An oily patch on a protein surface poses a double problem. A binder has to cover the nonpolar side chains closely enough to push water away, while leaving nearby charges and backbone groups either solvated or paired. The target here, a polyketide cyclase from the Terrabacteria group, offered such a site: a largely hydrophobic helix and a neighboring loop, bordered by basic residues.

Target sequence: MPRASNTIVIDRPCGEVFDFLADSENDPQWRPGVLDIKRMSGDGIGAVYKQGVKGPFGRRIDADFERSELEAPSLIGFRALSGPVRPAGRYELADEGGRTRVTFSLEAEPRGFSKLISPLIARTMGSEVRALDRLGEVLARRTPGP

Starting binder, a 92-residue miniprotein: SAVENVKQAIKYLAEFNPGLTKEEVRQIAENMVQMLKDEGATEDMLRAVFKEFAYRGKRSALIREVAREFTKVARENGIKAEGLAKEAGFSN

This is the structural model for those sequences.
């Protein structure tokens, strides 16, 4: 079963980091593979997002998901709504003396033909959680707004 | 079925043409052989798989590489695939 995780520490308060991540429309700022994303329905747990990600040859691949967990300021979860892989992910945030430790984790249970390409799935998930390093850079440069 | 899943994986790899290491190609070939083996790895199953390898391999070096590794792994598992591999263009 493919799994991946990554942990960073961000020099920002937990509430600020949580608010940024909980608004998944911010994801293109730090996830380079996202082409477009929009919240289509709902608010909070059960909210549905329409997301397109980069595929081979510049193709847009549907990667829609729903918010599955949302507990301010420490937990944000999502699960894929379609596709043969159907990953689920979560961000776990902890206060560290005014800084925020963020763990981004993904897991999937590939079905059918996806079991055959599990090494590629695992590698892709590793790359996704490594994007968390960009989050730290993005938030370090932001000036908190009013 | 195992055959349908293997054919879908071949189609996926041909269509998306990901960069794969030799180890990743080997693991994919092992997964394919094992799934077929779990359903008997009959001659008819192998023939269907090699037909897909041949079709997709015309335009994909990755598929040709996977097909060759599949043949090696099949042999290592006692599955007679050499004749079908040769007919499909994957001998060696």
């Amino acid at each position: 079963m493919p799994r991946a995780s990554n942990t960073i520490v961000i020099d920002r308060p937990c509430g600020e980091v949580f608010d940024f991540l909980a608004d998944s429309e911010n994801d293109p700022q730090w996830r380079p593979g996202v082409l477009d994303i929009k919240r289509m329905s709902g608010d909070g747990i059960g909210a549905v997002y329409k997301q397109g990600v980069k595929g081979p040859f510049g193709r847009r691949i549907d990667a829609d998901f729903e918010r599955s967990e949302l507990e301010a300021p420490s937990l944000i979860g999502f699960r894929a709504l379609s596709g043969p892989v159907r990953p689920a992910g979560r961000y776990e945030l902890a206060d560290e003396g005014g800084r925020t430790r963020v763990t981004f984790s993904l897991e999937a249970e590939p079905r059918g033909f996806s079991k055959l390409i599990s090494p590629l799935i695992a590698r892709t998930m590793g790359s996704e959680v490594r994007a968390l390093d960009r989050l730290g850079e993005v938030l370090a440069r932001r000036t908190p707004g009013p | 079925s195992a055959v349908e899943n293997v054919k879908q994986a071949i189609k996926y790899l041909a269509e998306f043409n990901p960069g794969l290491t030799k180890e990743e190609v080997r693991q994919i070939a092992e997964n394919m052989v094992q799934m077929l083996k779990d359903e008997g790895a009959t001659e008819d199953m192998l023939r269907a798989v090699f037909k897909e390898f041949a079709y997709r391999g015309k335009r994909s070096a990755l598929i040709r590489e996977v097909a060759r590794e599949f043949t090696k792994v099949a042999r290592e598992n006692g599955i007679k695939a050499e004749g079908l591999a040769k007919e499909a263009g994957f001998s060696n």

At the start, the binder's first helix lay against target F113, L116 and I117, and its second against target K115, L116, P119 and R123. The loop between them reached target P56, I61, L120 and R123. Each candidate was made from the best design so far, called the reference, and every mutation was in the binder. All structures and effects described here came from computation, and none was measured in an experiment.

## Candidate 1: F16->I and G19->I

Together, F16->I and G19->I were predicted to leave binding about the same, so neither was kept. In the binder's loop, F16 had touched target P56 and I61, whereas isoleucine reached only P56. Position 19 kept its hydrogen bond to target R123, which used the binder's backbone and needed no particular side chain.

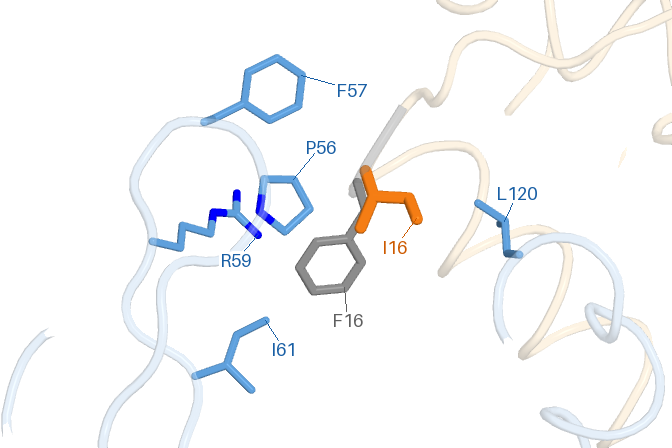
F16->I near target P56, F57, R59 and I61, with the old side chain gray, the new one orange and target residues blue. Dashes in these pictures mark polar contacts in a single prediction; the text counts only contacts that most of the models share.

## Candidate 2: E24->I and M32->W

The second-helix mutations E24->I and M32->W were predicted to impair binding. Isoleucine still lay against target P119 and R123 but could not form glutamate's salt bridge with that arginine. Tryptophan kept methionine's contact with target L116 and hydrogen-bonded to its backbone, while binder N31 lost its own bond there and binder A9 left target F113. The missing charge pair was one plausible cause.

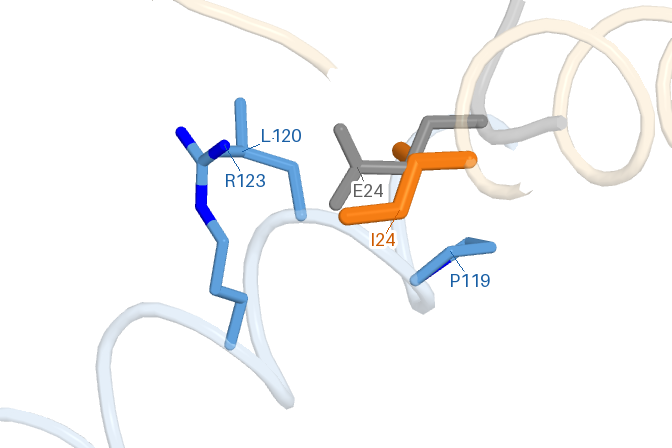
E24->I beside target P119, L120 and R123.

## Candidate 3: Y12->D, N17->D and I28->L

With Y12->D, N17->D and I28->L, the design was predicted to bind better and became the reference. On the first helix, Y12 had rested on target F113 and I117. Aspartate instead met target F57 and formed a salt bridge with R59. Position 28 on the second helix switched from target P119 to I117, and loop position 17 gave up a faint contact with F57.

Binder L13 moved from target I117 to F57, and binder F16 gained target F57 and G58, although binder N5 lost target G112 and its hydrogen bond to the F113 backbone. Fuller engagement around F57 and R59 probably outweighed the losses, but no mutation could be credited alone.

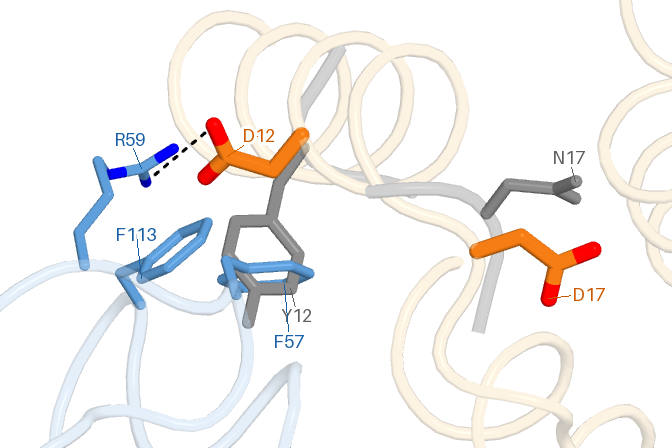
Y12->D and N17->D with target F57, R59 and F113, the old binder superimposed on the new pose.

## Candidate 4: N5->D, F16->W and M32->I

Combining N5->D, F16->W and M32->I was predicted to impair binding severely. In the reference, N5 met target F113, F16 covered target P56, F57 and G58, and M32 touched target L116. The variant could not be placed reliably, so its contacts were unknown. A charge beside F113 or an oversized ring in the loop may have fitted poorly.

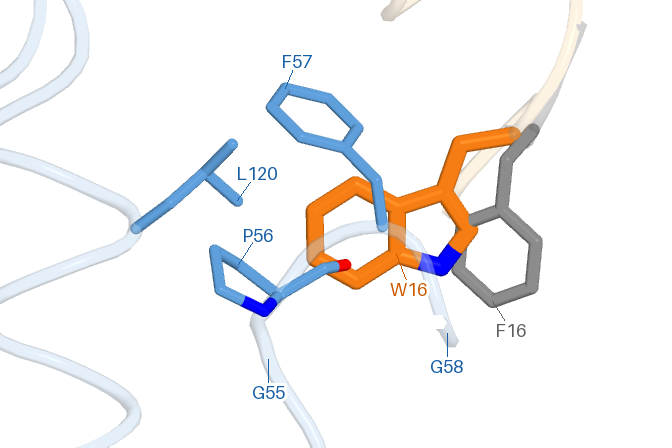
F16->W overlaid on the reference pose, near target P56, F57, G58 and L120.

## Candidate 5: A9->V and T21->V

The candidate carrying A9->V and T21->V was predicted to bind far worse. On the first helix, A9 had touched only target F113, and valine added L116 and I117. Loop position 21 grazed target R123 before and after. These contacts did not explain the drop, though valine, which branches close to the backbone, is generally less comfortable in a helix than alanine.

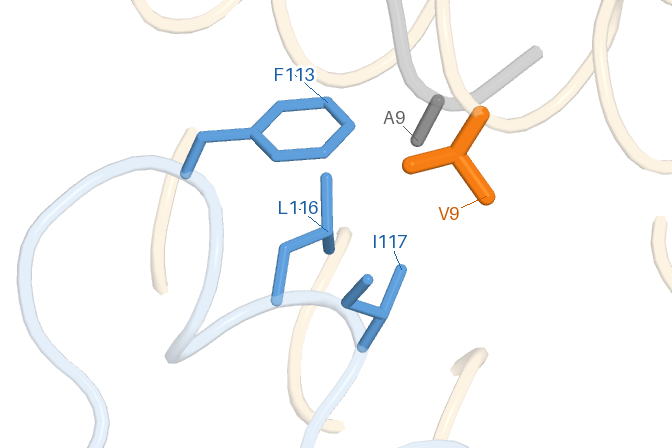
A9->V among target F113, L116 and I117.

## Candidate 6: D12->Y, F16->H and G19->I

Predicted binding worsened with D12->Y, F16->H and G19->I. Tyrosine returned to target F113 and I117, giving up F57 and the salt bridge with R59. Histidine retained target P56 but not F57 or G58, and I19 preserved the backbone bond to target R123.

Binder N5 recovered its starting contacts, but binder A9, L13 and P18 lost their links to target F113, F57 and R123, respectively. This partial reversal of candidate 3 supported the idea that the F57 and R59 region mattered.

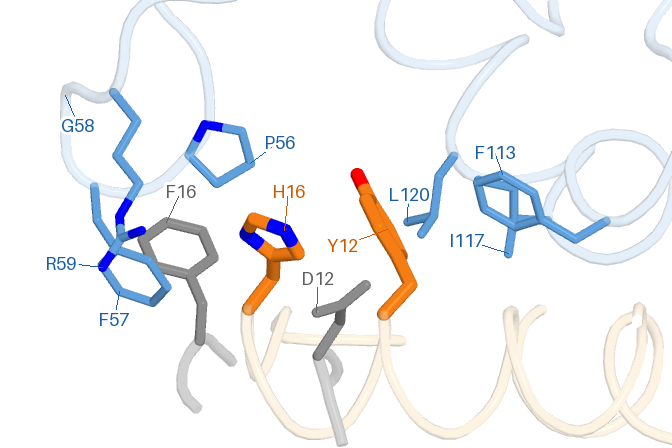
D12->Y and F16->H with target P56, F57, R59, F113 and I117.

## Candidate 7: P18->L and E24->L

P18->L with E24->L was predicted to impair binding greatly. Loop residue P18 had leaned on target L120 and hydrogen-bonded through its backbone to R123, while E24 touched target P119 and paired with the same arginine. No dependable complex emerged. Loosening the loop and removing the negative charge may both have undermined the hold on R123.

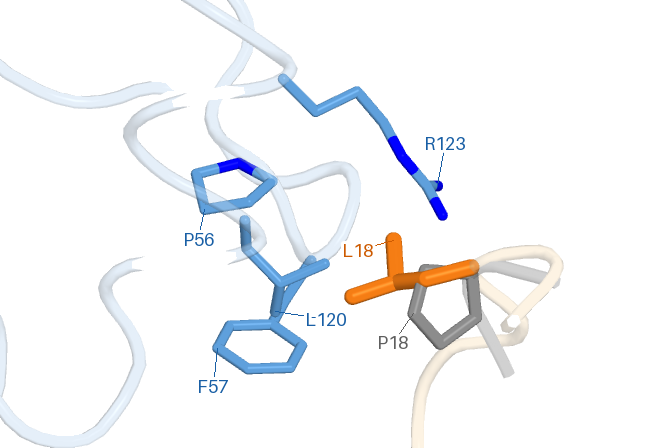
P18->L placed on the reference pose, with target P56, F57, L120 and R123.

## Candidate 8: A9->G and L28->W

After A9->G and L28->W, the design was predicted to bind much worse. A9 had contacted target F113 and L28 target I117, but the new arrangement was too uncertain to read. Glycine removes a nonpolar methyl group and tends to destabilize helices, and tryptophan may have been too bulky for leucine's place.

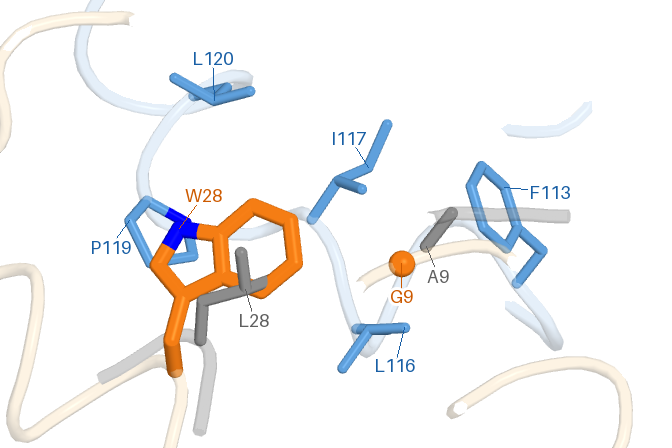
L28->W and A9->G near target F113, L116, I117, P119 and L120.

## Candidate 9: T21->F and M35->Y

The pair T21->F and M35->Y was predicted to weaken binding sharply. T21 in the loop had only brushed target R123, and M35 on the second helix had rested against target L116. Both mutations introduced large aromatic rings, but without a trustworthy model of the complex, neither could be singled out.

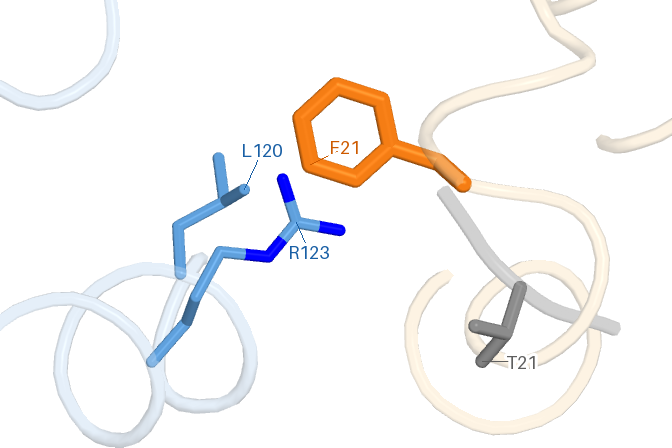
T21->F superimposed on the reference pose, beside target L120 and R123.

## Candidate 10: N5->L and E15->P

Much poorer binding was predicted for N5->L and E15->P, both in the first helix. Leucine kept asparagine's contact with target F113, while proline lost glutamate's glancing contact with target R59. Nearby, binder L13 came away from target F57, and binder F16 from target P56 and G58. Proline cannot donate a helical hydrogen bond, so it may have distorted the turn that positioned these neighbors.

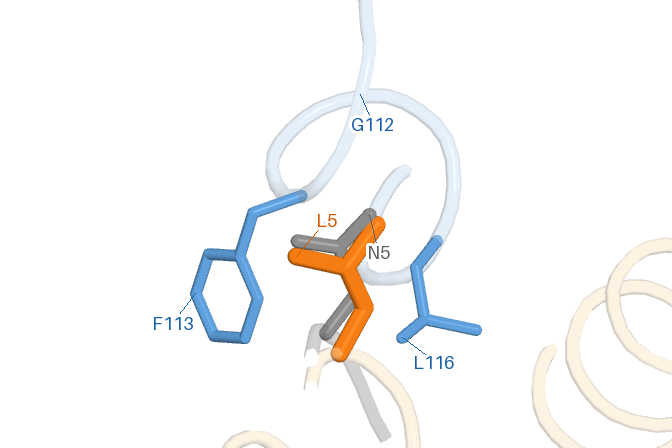
N5->L next to target G112, F113 and L116.

## Candidate 11: A9->L and M35->Y

The pair A9->L and M35->Y was predicted to improve binding, and both mutations entered the reference. Where alanine had reached only target F113, leucine touched F57, F113, L116 and I117, spanning the hydrophobic residues of the target's loop and helix. Tyrosine kept methionine's contact with target L116, added G112 and K115, and hydrogen-bonded to the backbone of G112 and L116.

Tyrosine seemed suited to this edge of the site, offering a ring for nonpolar surface and a hydroxyl for exposed backbone. Its presence here also cast suspicion on T21->F in candidate 9, although Y35 might have depended on L9.

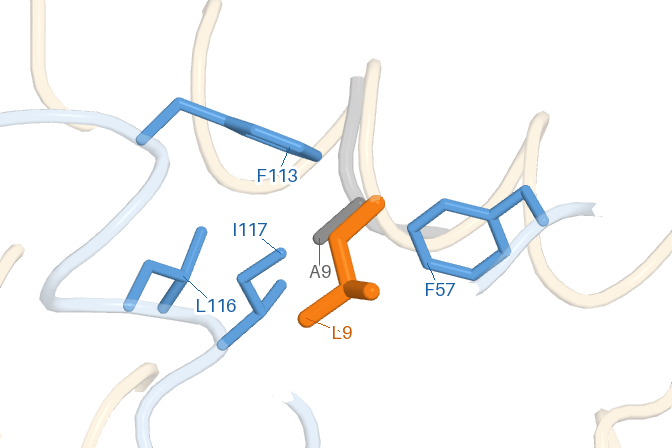
A9->L among target F57, F113, L116 and I117.

## Candidate 12: D12->E, L28->K and Y35->Q

Introducing D12->E, L28->K and Y35->Q was predicted to impair binding heavily, and left the binder's placement unresolved. Glutamate preserved the charge that had paired with target R59, but on a longer side chain. Lysine put a charge where leucine had met target I117 and P119, and glutamine removed the ring lying against target G112, K115 and L116. Lost hydrophobic contact was a reasonable guess at the cause.

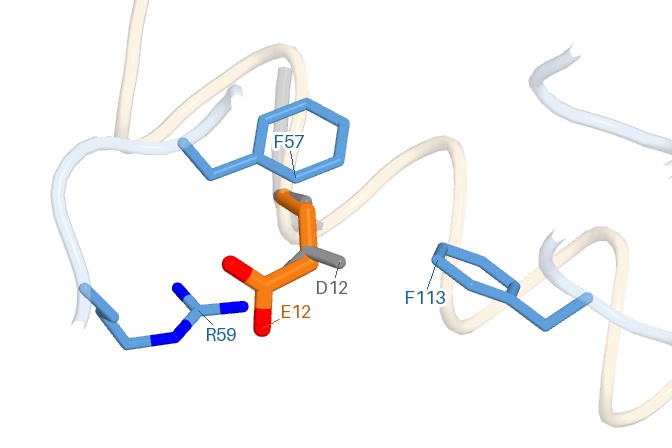
D12->E overlaid on the reference pose, with target F57, R59 and F113.

## Candidate 13: L20->Y and N31->R

The variant with L20->Y and N31->R was predicted to bind far worse. Loop residue L20 had touched target L120. N31, on the second helix, had lain against target L116 and hydrogen-bonded to its backbone and to target S118. No reliable pose was found, but a long arginine would probably struggle to reproduce asparagine's short-range bonds, and tyrosine may have crowded the loop.

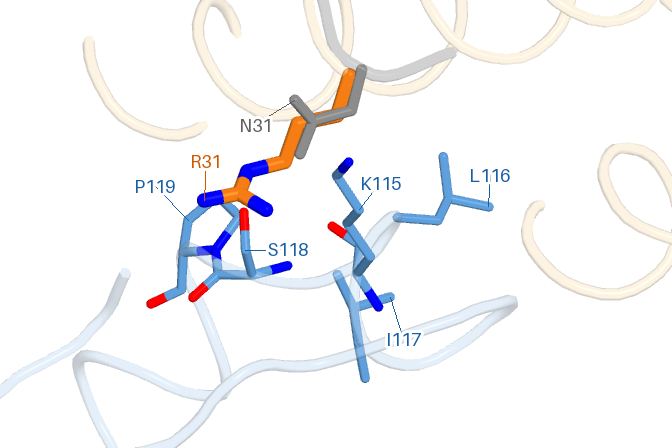
N31->R set on the reference pose, near target K115, L116, S118 and P119.

## Candidate 14: L9->V and N31->L

L9->V together with N31->L brought a large predicted loss of binding. Valine held target L116 and I117 but fell short of F57 and F113. Leucine at position 31 touched target L116 and P119 without asparagine's hydrogen bonds. Binder Y35 also lost its contact with target G112 and its bonds to the target backbone, suggesting that these positions supported one another.

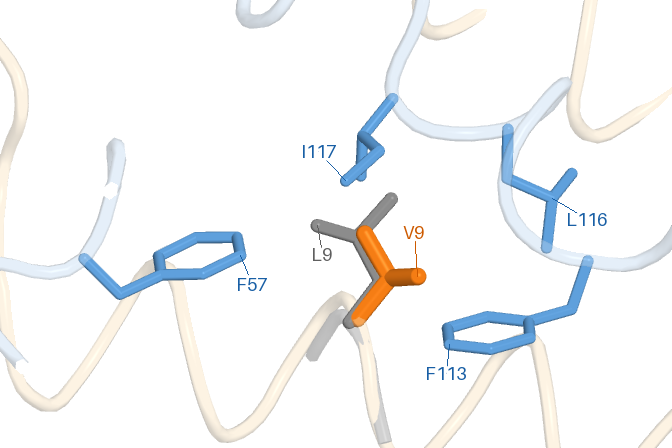
L9->V with target F57, F113, L116 and I117.

## Candidate 15: F16->T, P18->W and N31->F

The mutations F16->T, P18->W and N31->F were predicted to impair binding severely, with no credible bound arrangement. They removed the ring that covered target P56, F57 and G58, the proline beside target L120 and R123, and the amide that bonded to target L116 and S118. Any of these losses could have contributed.

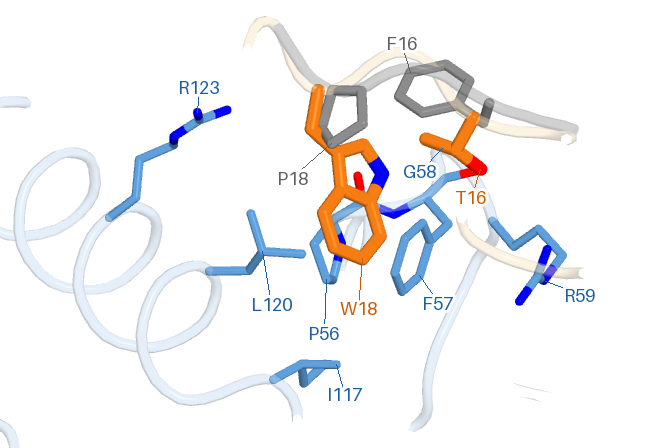
P18->W and F16->T mapped onto the reference pose, near target P56, F57, G58, L120 and R123.

## Candidate 16: D12->S, L20->N and Y35->N

With D12->S, L20->N and Y35->N, the binder was predicted to bind much worse, and its position on the target was uncertain. Serine lacked the charge that had paired with target R59. The asparagines replaced larger side chains that had covered target L120 and the area around L116. Small, neutral polar groups presumably offered these surfaces too little.

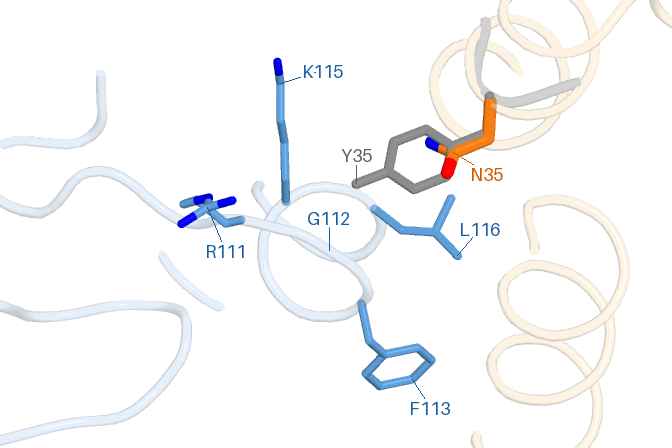
Y35->N overlaid on the reference pose, beside target G112, F113, K115 and L116.

## Candidate 17: N5->L and E24->D

N5->L combined with E24->D was predicted to impair binding greatly. Position 5 still touched target F113, and aspartate kept both the contact with target P119 and the salt bridge to R123. However, binder P18 lost its backbone bond to R123, and binder Y35 its bond to the backbone of target L116. The shorter acid may have shifted the binder, but N5->L also appeared in candidate 10 and could equally have been responsible.

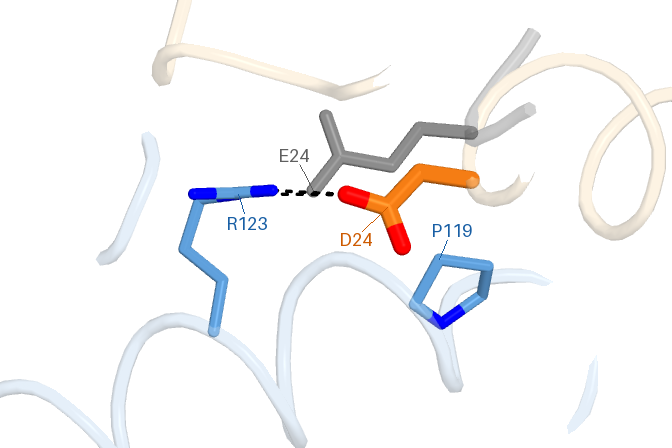
E24->D beside target P119 and R123.

## What the predictions favored

The best design overall was candidate 11, which carried A9->L, Y12->D, N17->D, I28->L and M35->Y. It was predicted to bind better than the starting design, with a confidently modelled interface.

Final sequence: SAVENVKQLIKDLAEFDPGLTKEEVRQLAENMVQYLKDEGATEDMLRAVFKEFAYRGKRSALIREVAREFTKVARENGIKAEGLAKEAGFSN

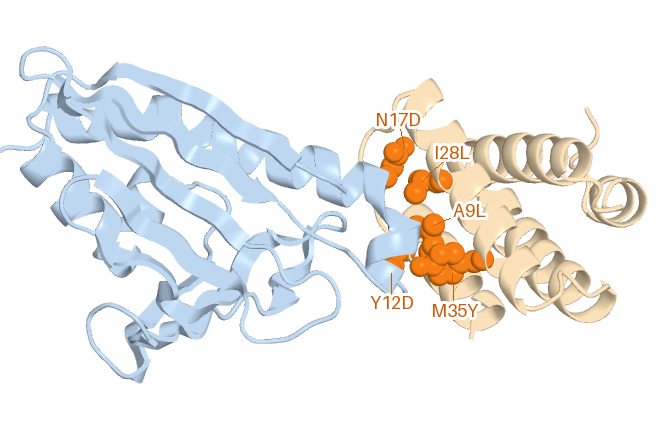
The whole final complex, with the target pale blue, the binder pale orange and side chains that differ from the start as orange spheres.

The predictions favored a binder that covered both the target's helix and its F57 loop with well-fitted nonpolar side chains. Leucine at binder position 9 joined target F57 to F113, L116 and I117. Around it, binder L13 and F16 covered the F57 region, P18 and L20 met target L120, and L28 met target I117 and P119.

At the rim, they favored specific polar partners: aspartate at binder position 12 for target R59, and glutamate at 24, with the backbone of 18 and 19, for target R123. Asparagine at 31 and tyrosine at 35 supplied hydrogen bonds to the target's backbone.

Because mutations always came in groups, the warnings remained tentative. Predicted binding suffered in candidates that removed either acid, replaced N31, put glycine or valine at 9 or proline at 15, or placed bulkier or more polar side chains at 20 and 28. In these models the target preferred a snug hydrophobic center, with its bordering arginines and exposed backbone given polar partners.